# A Minibinder Against the Methionine Patch of HycI

A methionine, flexible and greasy, lies between a proline and a tyrosine on the modelled surface of our target, the hydrogenase maturation peptidase HycI from Chloroflexota.

Here is the target: MTGCNRQMSRTIVLGIGNQLGGDDAAGIRLVDILNRRLHGAKAPCPAQVTAIDAGTAPESYASVIRRHQPDLLLLVDAADMGLPPGALRIIRPEKISLLSFSTHHMPLSMFISYVKDFCGEVVLVGVQPEQTEMGKHISQAVRDSMRKLADAILEGRAVQIAPLE

And here is the starting 84-residue minibinder: LEELIAEYDSASGVSRFQTTMIPRVTAELARKIKSGDDSAKTRAEKAQNIAYIAMLKTQLKANTPKLKKVSKRLKKAMKENGLN

Structure prediction before any mutation:
Amino acid sequence: MTGCNRQMSRTIVLGIGNQLGGDDAAGIRLVDILNRRLHGAKAPCPAQVTAIDAGTAPESYASVIRRHQPDLLLLVDAADMGLPPGALRIIRPEKISLLSFSTHHMPLSMFISYVKDFCGEVVLVGVQPEQTEMGKHISQAVRDSMRKLADAILEGRAVQIAPLE
Amino acid sequence: LEELIAEYDSASGVSRFQTTMIPRVTAELARKIKSGDDSAKTRAEKAQNIAYIAMLKTQLKANTPKLKKVSKRLKKAMKENGLN
Repeated sequence: MTGCNRQMSRTIVLGIGNQLGGDDAAGIRLVDILNRRLHGAKAPCPAQVTAIDAGTAPESYASVIRRHQPDLLLLVDAADMGLPPGALRIIRPEKISLLSFSTHHMPLSMFISYVKDFCGEVVLVGVQPEQTEMGKHISQAVRDSMRKLADAILEGRAVQIAPLE
Repeated sequence: LEELIAEYDSASGVSRFQTTMIPRVTAELARKIKSGDDSAKTRAEKAQNIAYIAMLKTQLKANTPKLKKVSKRLKKAMKENGLN
């Protein structure tokens, strides 16, 4: 039972961020990396990963999520977790209000509460920024982490990322 | 046409999110008030819920005319393309 008969998990990745805010663009960078790799791949069973640049308005994609009923919804955003730059952590819903995220204005906890009814699992991954000043480029530490996270996503290992304690 | 369908889908999805979550957060706030829990954590959660409700109502008010405009444009475009 191989190939198309093996049901792969359907994953939607929402990259959340502000293109103009240095490392607050981390989620957007991740989506760019994923889309380049997915469009360049010739896998026999294409990866069941869809990467969406949500910008600062993930609620704009709630209809897409509801329609597709993903097994995993992965949200990726820069989060000040008090860790070294580029650190990746899974953020449990109860910790969301304790952290500062990128420049979006809707609380992620509220969005997660809404979409979890349409998803098998919802996971929020925070990446620790180094710099978020307007007009700055994404730091090397965050760029490296987005490449590492993209690898984990495509290999089905993103849910094994350590939780923020 | 495809772009307009996507714009409608986005705006209608945002409206559904807002109209669903307002009563949900309102009910959550009501339960916290009824509990009588006066802890600092619960007071902070109540204040946060109040702010969320206000934010959602403001966003819904802004999104409603946008959805109406997109709906009109989509209906016109479908008619012009022989669709209904």

Nothing here was measured: the structures were computed, and each effect on binding was a prediction drawn from them.

At the outset, the binder's first helix laid Phe17 against target Glu59, Met106, Met110, Phe111 and Tyr114, with salt bridges on either side. Its second helix also leaned on Met110, our methionine. Each step made swaps in the incumbent, the best binder so far.

## The hydrophobic patch and its rim

We begin with Asp9Glu and Met55Arg. Binder Asp9 had a salt bridge to target Arg67 and a backbone hydrogen bond to Ser63, while Met55 rested on target Met106, Pro107 and Met110. The variant showed a predicted loss in affinity. It could not be placed reliably, so its contacts were unknown, but arginine's charge may have suited that greasy patch poorly.

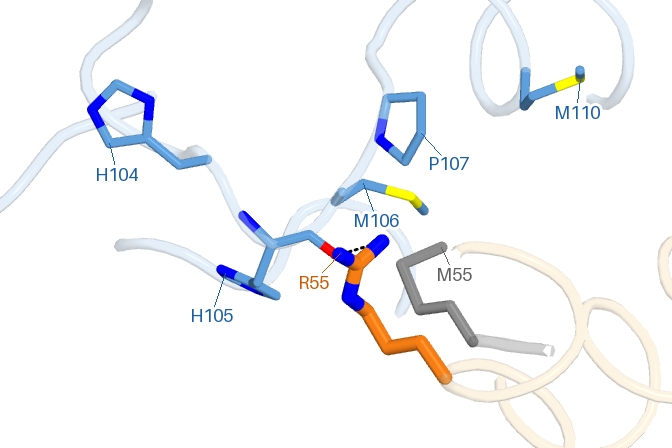
Met55Arg near target Met106, Pro107 and Met110, with the old side chain gray, the new one orange and target residues blue. Each close-up shows one of several predicted models, with close polar atoms joined by dashes; only those that persist from model to model count as bonds in the text.

Next came Gly13Ser, Val14Tyr, Thr20Ala and Met21Val. The glycine's backbone had bonded to target Ser63, the valine met Glu59 and Ser60, the threonine Tyr114, and the methionine Met110 and Tyr114. The swaps were predicted to hinder binding severely. No dependable arrangement emerged; perhaps the helix became crowded at one spot and hollow at another.

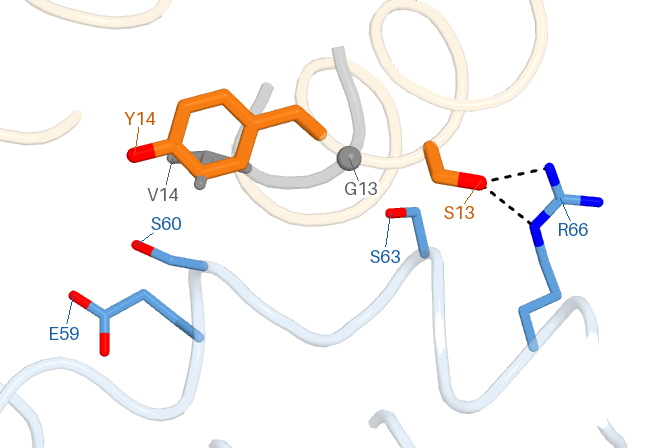
Gly13Ser and Val14Tyr beside target Glu59, Ser60 and Ser63.

Step three combined Asp9Asn, Ser12His, Tyr52Arg and Met55Ser. Binder Ser12 had grazed target Ser63, and Tyr52, like Met55, covered target Pro107 and Met110. Predicted affinity fell steeply. The pose was uncertain, though losing both an acid and hydrophobic cover could explain the drop.

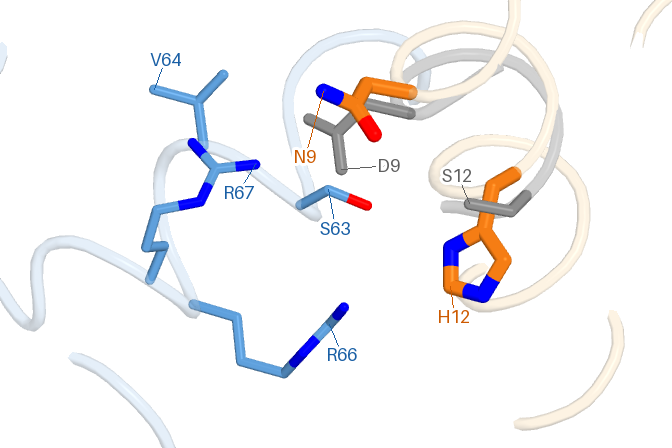
Asp9Asn and Ser12His, laid onto the earlier pose, near target Ser63 and Arg67.

Asp9Glu then returned with Arg16Ala. Binder Arg16 had lain against target Arg66, positive beside positive. The pair left a weaker predicted binder, with no settled placement. Any relief from repulsion was perhaps outweighed by lost packing or the longer acid.

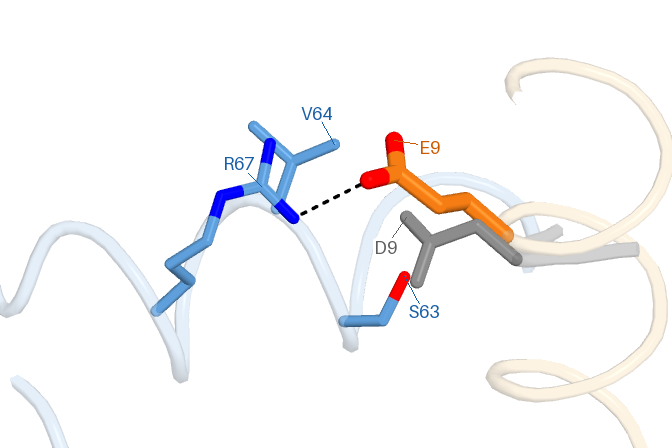
Asp9Glu with target Ser63, Val64 and Arg67.

## The central ring and the flanking charges

Step five made Arg16Lys, Phe17Tyr, Arg24Glu and Leu56Met. Beyond the central Phe17, binder Arg24 had held target Asp117 and the backbone of Ser113, while Leu56 touched target Met110. In silico, affinity declined sharply relative to the incumbent. Contacts were unresolved, but an acid facing Asp117 and a hydroxyl entering a hydrophobic pocket were both plausible costs.

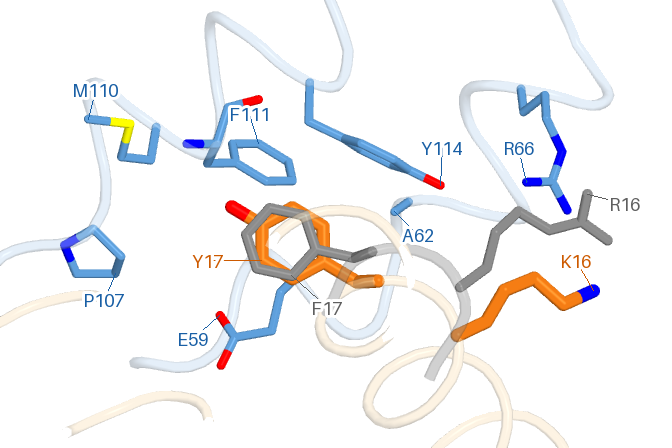
Phe17Tyr and Arg16Lys among target Glu59, Arg66, Phe111 and Tyr114.

Arg24Met and Tyr52Lys replaced the partner of target Asp117 and the ring over Pro107 and Met110. Affinity was expected to decrease greatly. The geometry remained doubtful, although methionine could not have kept a salt bridge.

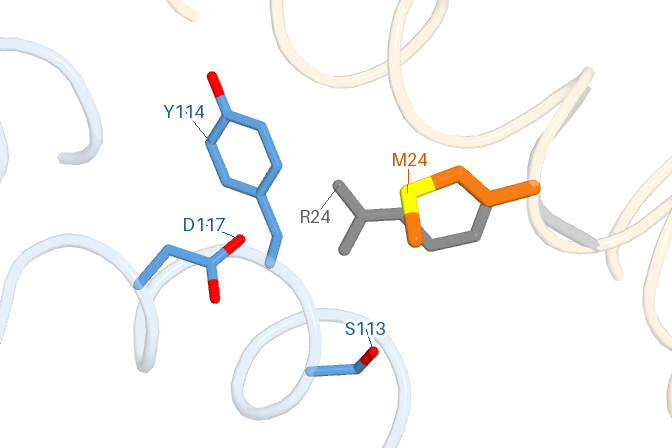
Arg24Met, overlaid on the earlier pose, near target Ser113, Tyr114 and Asp117.

Asp9Trp, Arg16Asp, Tyr52Trp and Met55Thr changed the residues facing target Arg67, Arg66 and the methionine patch. The computed result was a loss in affinity, without a trustworthy pose. An acid near Arg66 makes chemical sense, but its effect could not be separated from the others.

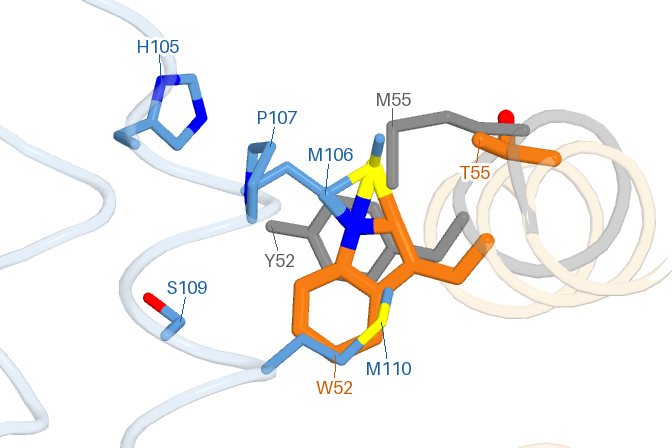
Tyr52Trp and Met55Thr by target Met106, Pro107 and Met110.

## Around target Met110

Step eight brought Val14Phe, Met21Thr, Tyr52Phe and Leu56Glu. The valine had met target Glu59 and Ser60, and the rest all touched Met110. Together they were predicted to hinder binding badly. With the placement unclear, we can only suspect that threonine and glutamate made poor neighbours for a methionine.

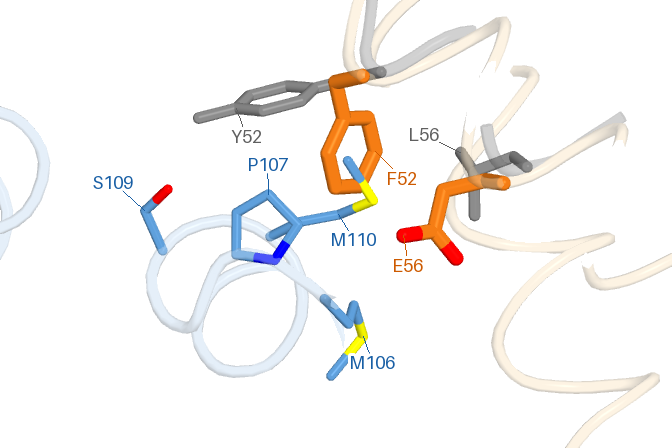
Tyr52Phe and Leu56Glu, set onto the earlier pose, near target Pro107 and Met110.

Asp9Thr, Arg16Gln, Met21Leu and Tyr52Ile altered the partners of target Arg67, Arg66 and Met110. Modelled affinity dropped a long way, and no firm pose appeared. The missing salt bridge or the reshaped hydrophobic side chains may have been responsible.

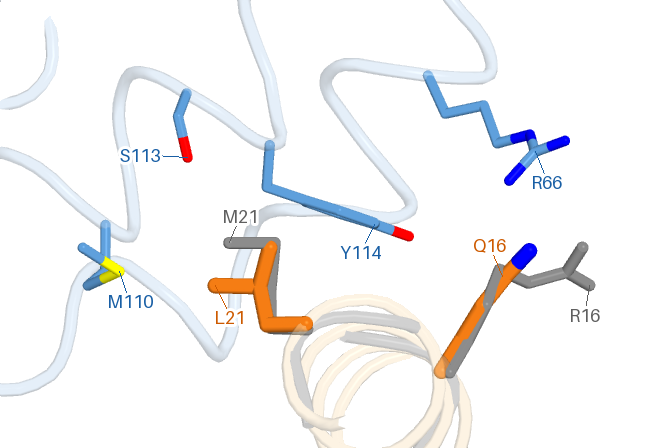
Met21Leu and Arg16Gln with target Arg66, Met110 and Tyr114.

Step ten repeated Asp9Glu and Arg16Ala, opposite the target's arginines, adding Ala30Lys and Ala62Ser at positions without lasting contact. This left a weaker predicted binder than the incumbent, again uncertainly placed. The additions apparently failed to rescue the pair.

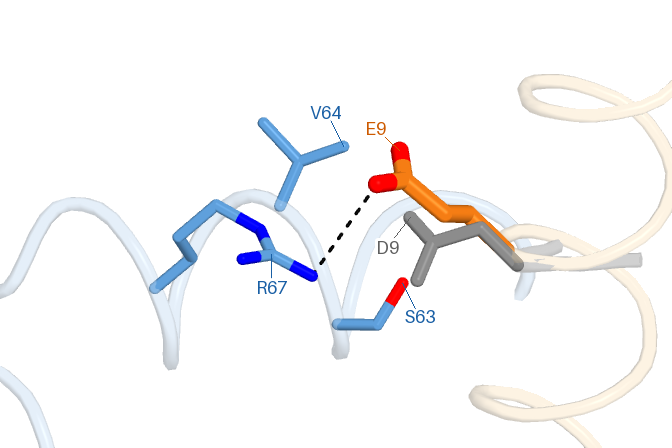
Asp9Glu beside target Ser63 and Arg67.

Phe17Arg and Met55Glu replaced side chains that had both touched target Met106 and Met110. In silico, affinity sank far below the incumbent's. No contacts could be trusted, but burying charges means stripping away their water, a likely penalty here.

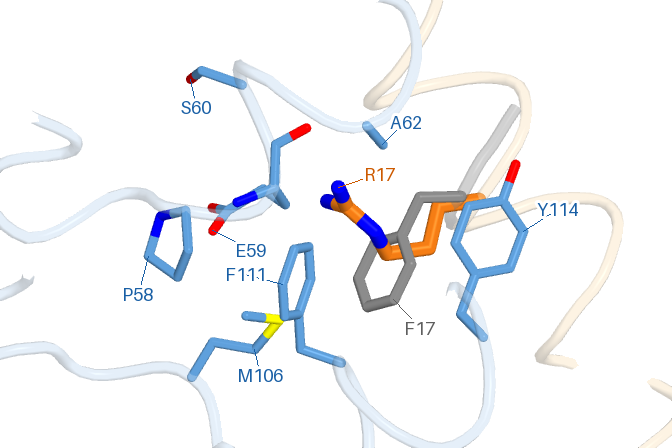
Phe17Arg, laid onto the earlier pose, amid target Glu59, Met106, Phe111 and Tyr114.

## Across both binder helices

Then came Val14His, Arg16Trp, Arg24His and Tyr52Phe, where the old residues had faced target Glu59, Arg66, Asp117 and Pro107, respectively. Affinity was expected to decrease steeply. The complex was poorly defined; one possibility is that histidine, short and mostly neutral, could not replace binder Arg24.

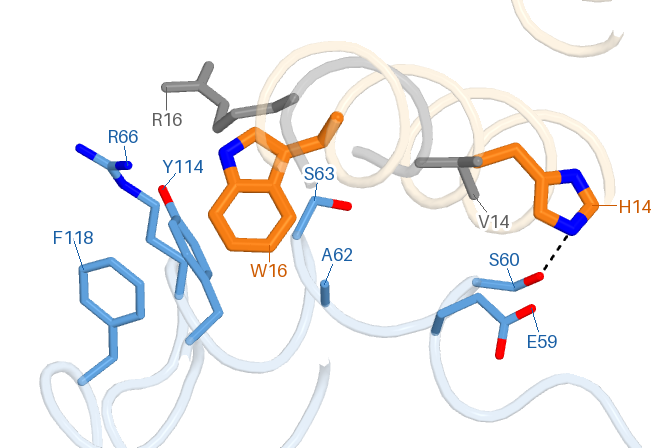
Arg16Trp and Val14His near target Glu59, Ser60, Arg66 and Tyr114.

Step thirteen made Ser10Asn, Thr20Ile, Gln48Lys and Tyr52Lys. The serine had bonded to the backbone of target Ser60, the threonine met Tyr114, the glutamine brushed Ser97, and the tyrosine covered Pro107 and Met110. The prediction was a large loss in affinity, with no reliable docking. Disturbed hydrogen bonding or packing could each have contributed.

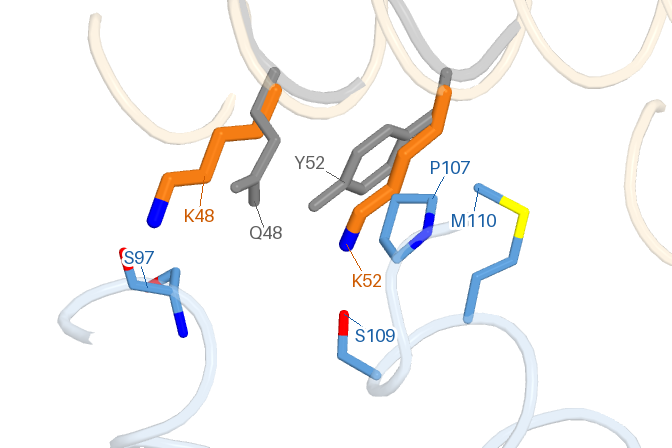
Tyr52Lys and Gln48Lys, overlaid on the earlier pose, with target Ser97, Pro107 and Met110.

Pro23Ala, Tyr52Asp, Gln59Leu and Thr64Asn followed. Of the old residues, only Tyr52 had steadily touched the target, at Pro107 and Met110. The swaps were predicted to help binding greatly, and all were carried forward as this variant replaced the starting design as incumbent.

Binder Asp52 touched only target Met110, the other new residues made no steady contact, and binder Val14 lost target Ser60. Those contacts did not explain the gain. Proline interrupts a helix's backbone hydrogen bonds, so alanine may have steadied the first helix beside binder Arg24, but no variant isolated that swap.

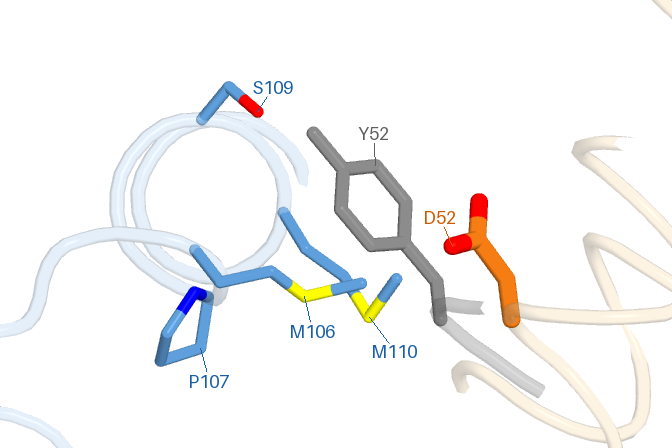
Tyr52Asp beside target Met106, Pro107 and Met110.

## The polar edge, from target Glu59 to Arg67

On this incumbent, Asp9Phe and Val14Pro replaced the partners of target Arg67 and Glu59. Predicted affinity plunged, and the pose became uncertain. Phenylalanine could not form the salt bridge, and proline probably disturbed the helix.

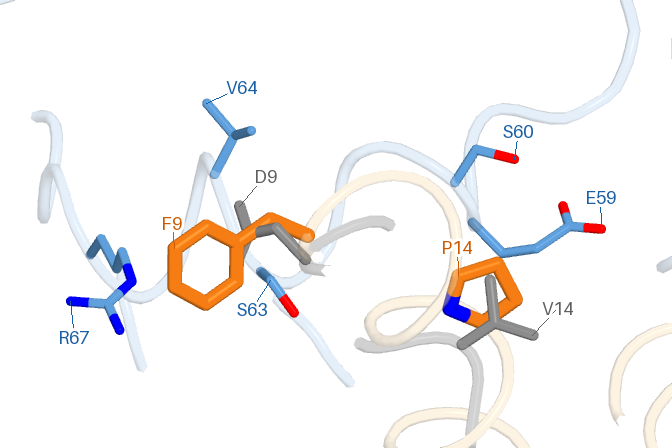
Asp9Phe and Val14Pro near target Glu59, Ser63 and Arg67.

Val14Met and Arg16Lys changed the residues resting on target Glu59 and Arg66. They left a much weaker predicted binder. The methionine reached target Glu59 and Ser60, while the lysine stayed near Arg66 but no longer nestled against it. Keeping the repulsion without the packing may have hurt, as may the extra bulk at position 14.

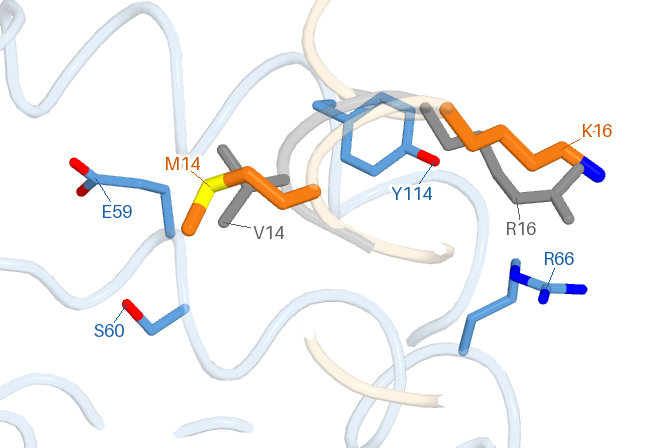
Arg16Lys and Val14Met with target Glu59, Ser60 and Arg66.

Next were Asp9Glu and Arg16Ser, opposite target Arg67 and Arg66, with Met78Ala and Glu80Lys at positions lacking steady contact. In silico, affinity declined relative to the incumbent. Binder Glu9 kept the aspartate's interactions, whereas Ser16 left target Arg66 and only skimmed Tyr114. Lost packing was a possible cause, though every variant carrying Asp9Glu had also slipped.

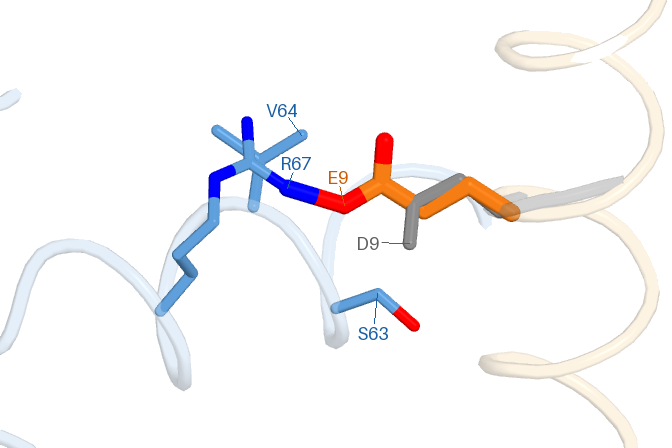
Asp9Glu near target Ser63, Val64 and Arg67.

Tyr8His and Gln18Tyr changed first-helix residues that had no lasting hold on the target. Affinity was expected to increase, and both swaps were kept. Binder His8 still made no steady contact, and Tyr18 just brushed target Glu59. So light a touch hardly explained the gain, and neither swap was tried alone.

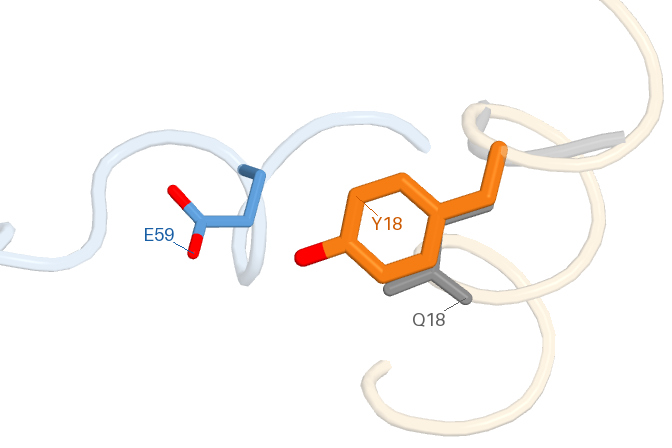
Gln18Tyr beside target Glu59.

## The whole interface

That variant was the best overall, predicted to bind far better than the start, with a confidently modelled interface. It carried Tyr8His, Gln18Tyr, Pro23Ala, Tyr52Asp, Gln59Leu and Thr64Asn.

Here is its sequence: LEELIAEHDSASGVSRFYTTMIARVTAELARKIKSGDDSAKTRAEKAQNIADIAMLKTLLKANNPKLKKVSKRLKKAMKENGLN

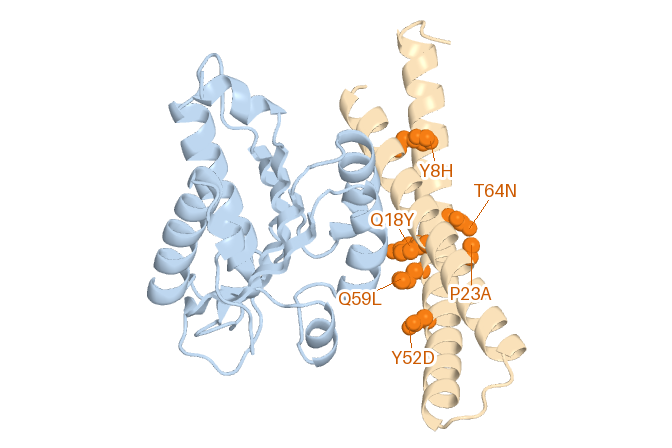
The final complex, with the target pale blue, the binder pale orange and side chains that differ from the start as orange spheres.

So what did this target want? The predictions favored a hydrophobic centre: binder Phe17 against target Met106, Met110, Phe111 and Tyr114, with binder Met21, Met55 and Leu56 around target Met110, and binder Thr20 against target Tyr114. On the flanks they favored complementary charges, binder Asp9 for target Arg67 and binder Arg24 for target Asp117. The binder's polar edge kept a hydrogen-bonding Ser10, a compact Val14, and Arg16 despite its like-charged neighbour.

Position 52 did not need a ring, and both gains included swaps outside the steady contacts. Because swaps always came in groups, the lesson for any single position is an inference. Still, the predictions favored keeping charges out of binder positions 17, 55 and 56, keeping proline out of the first helix, and leaving both salt bridges intact.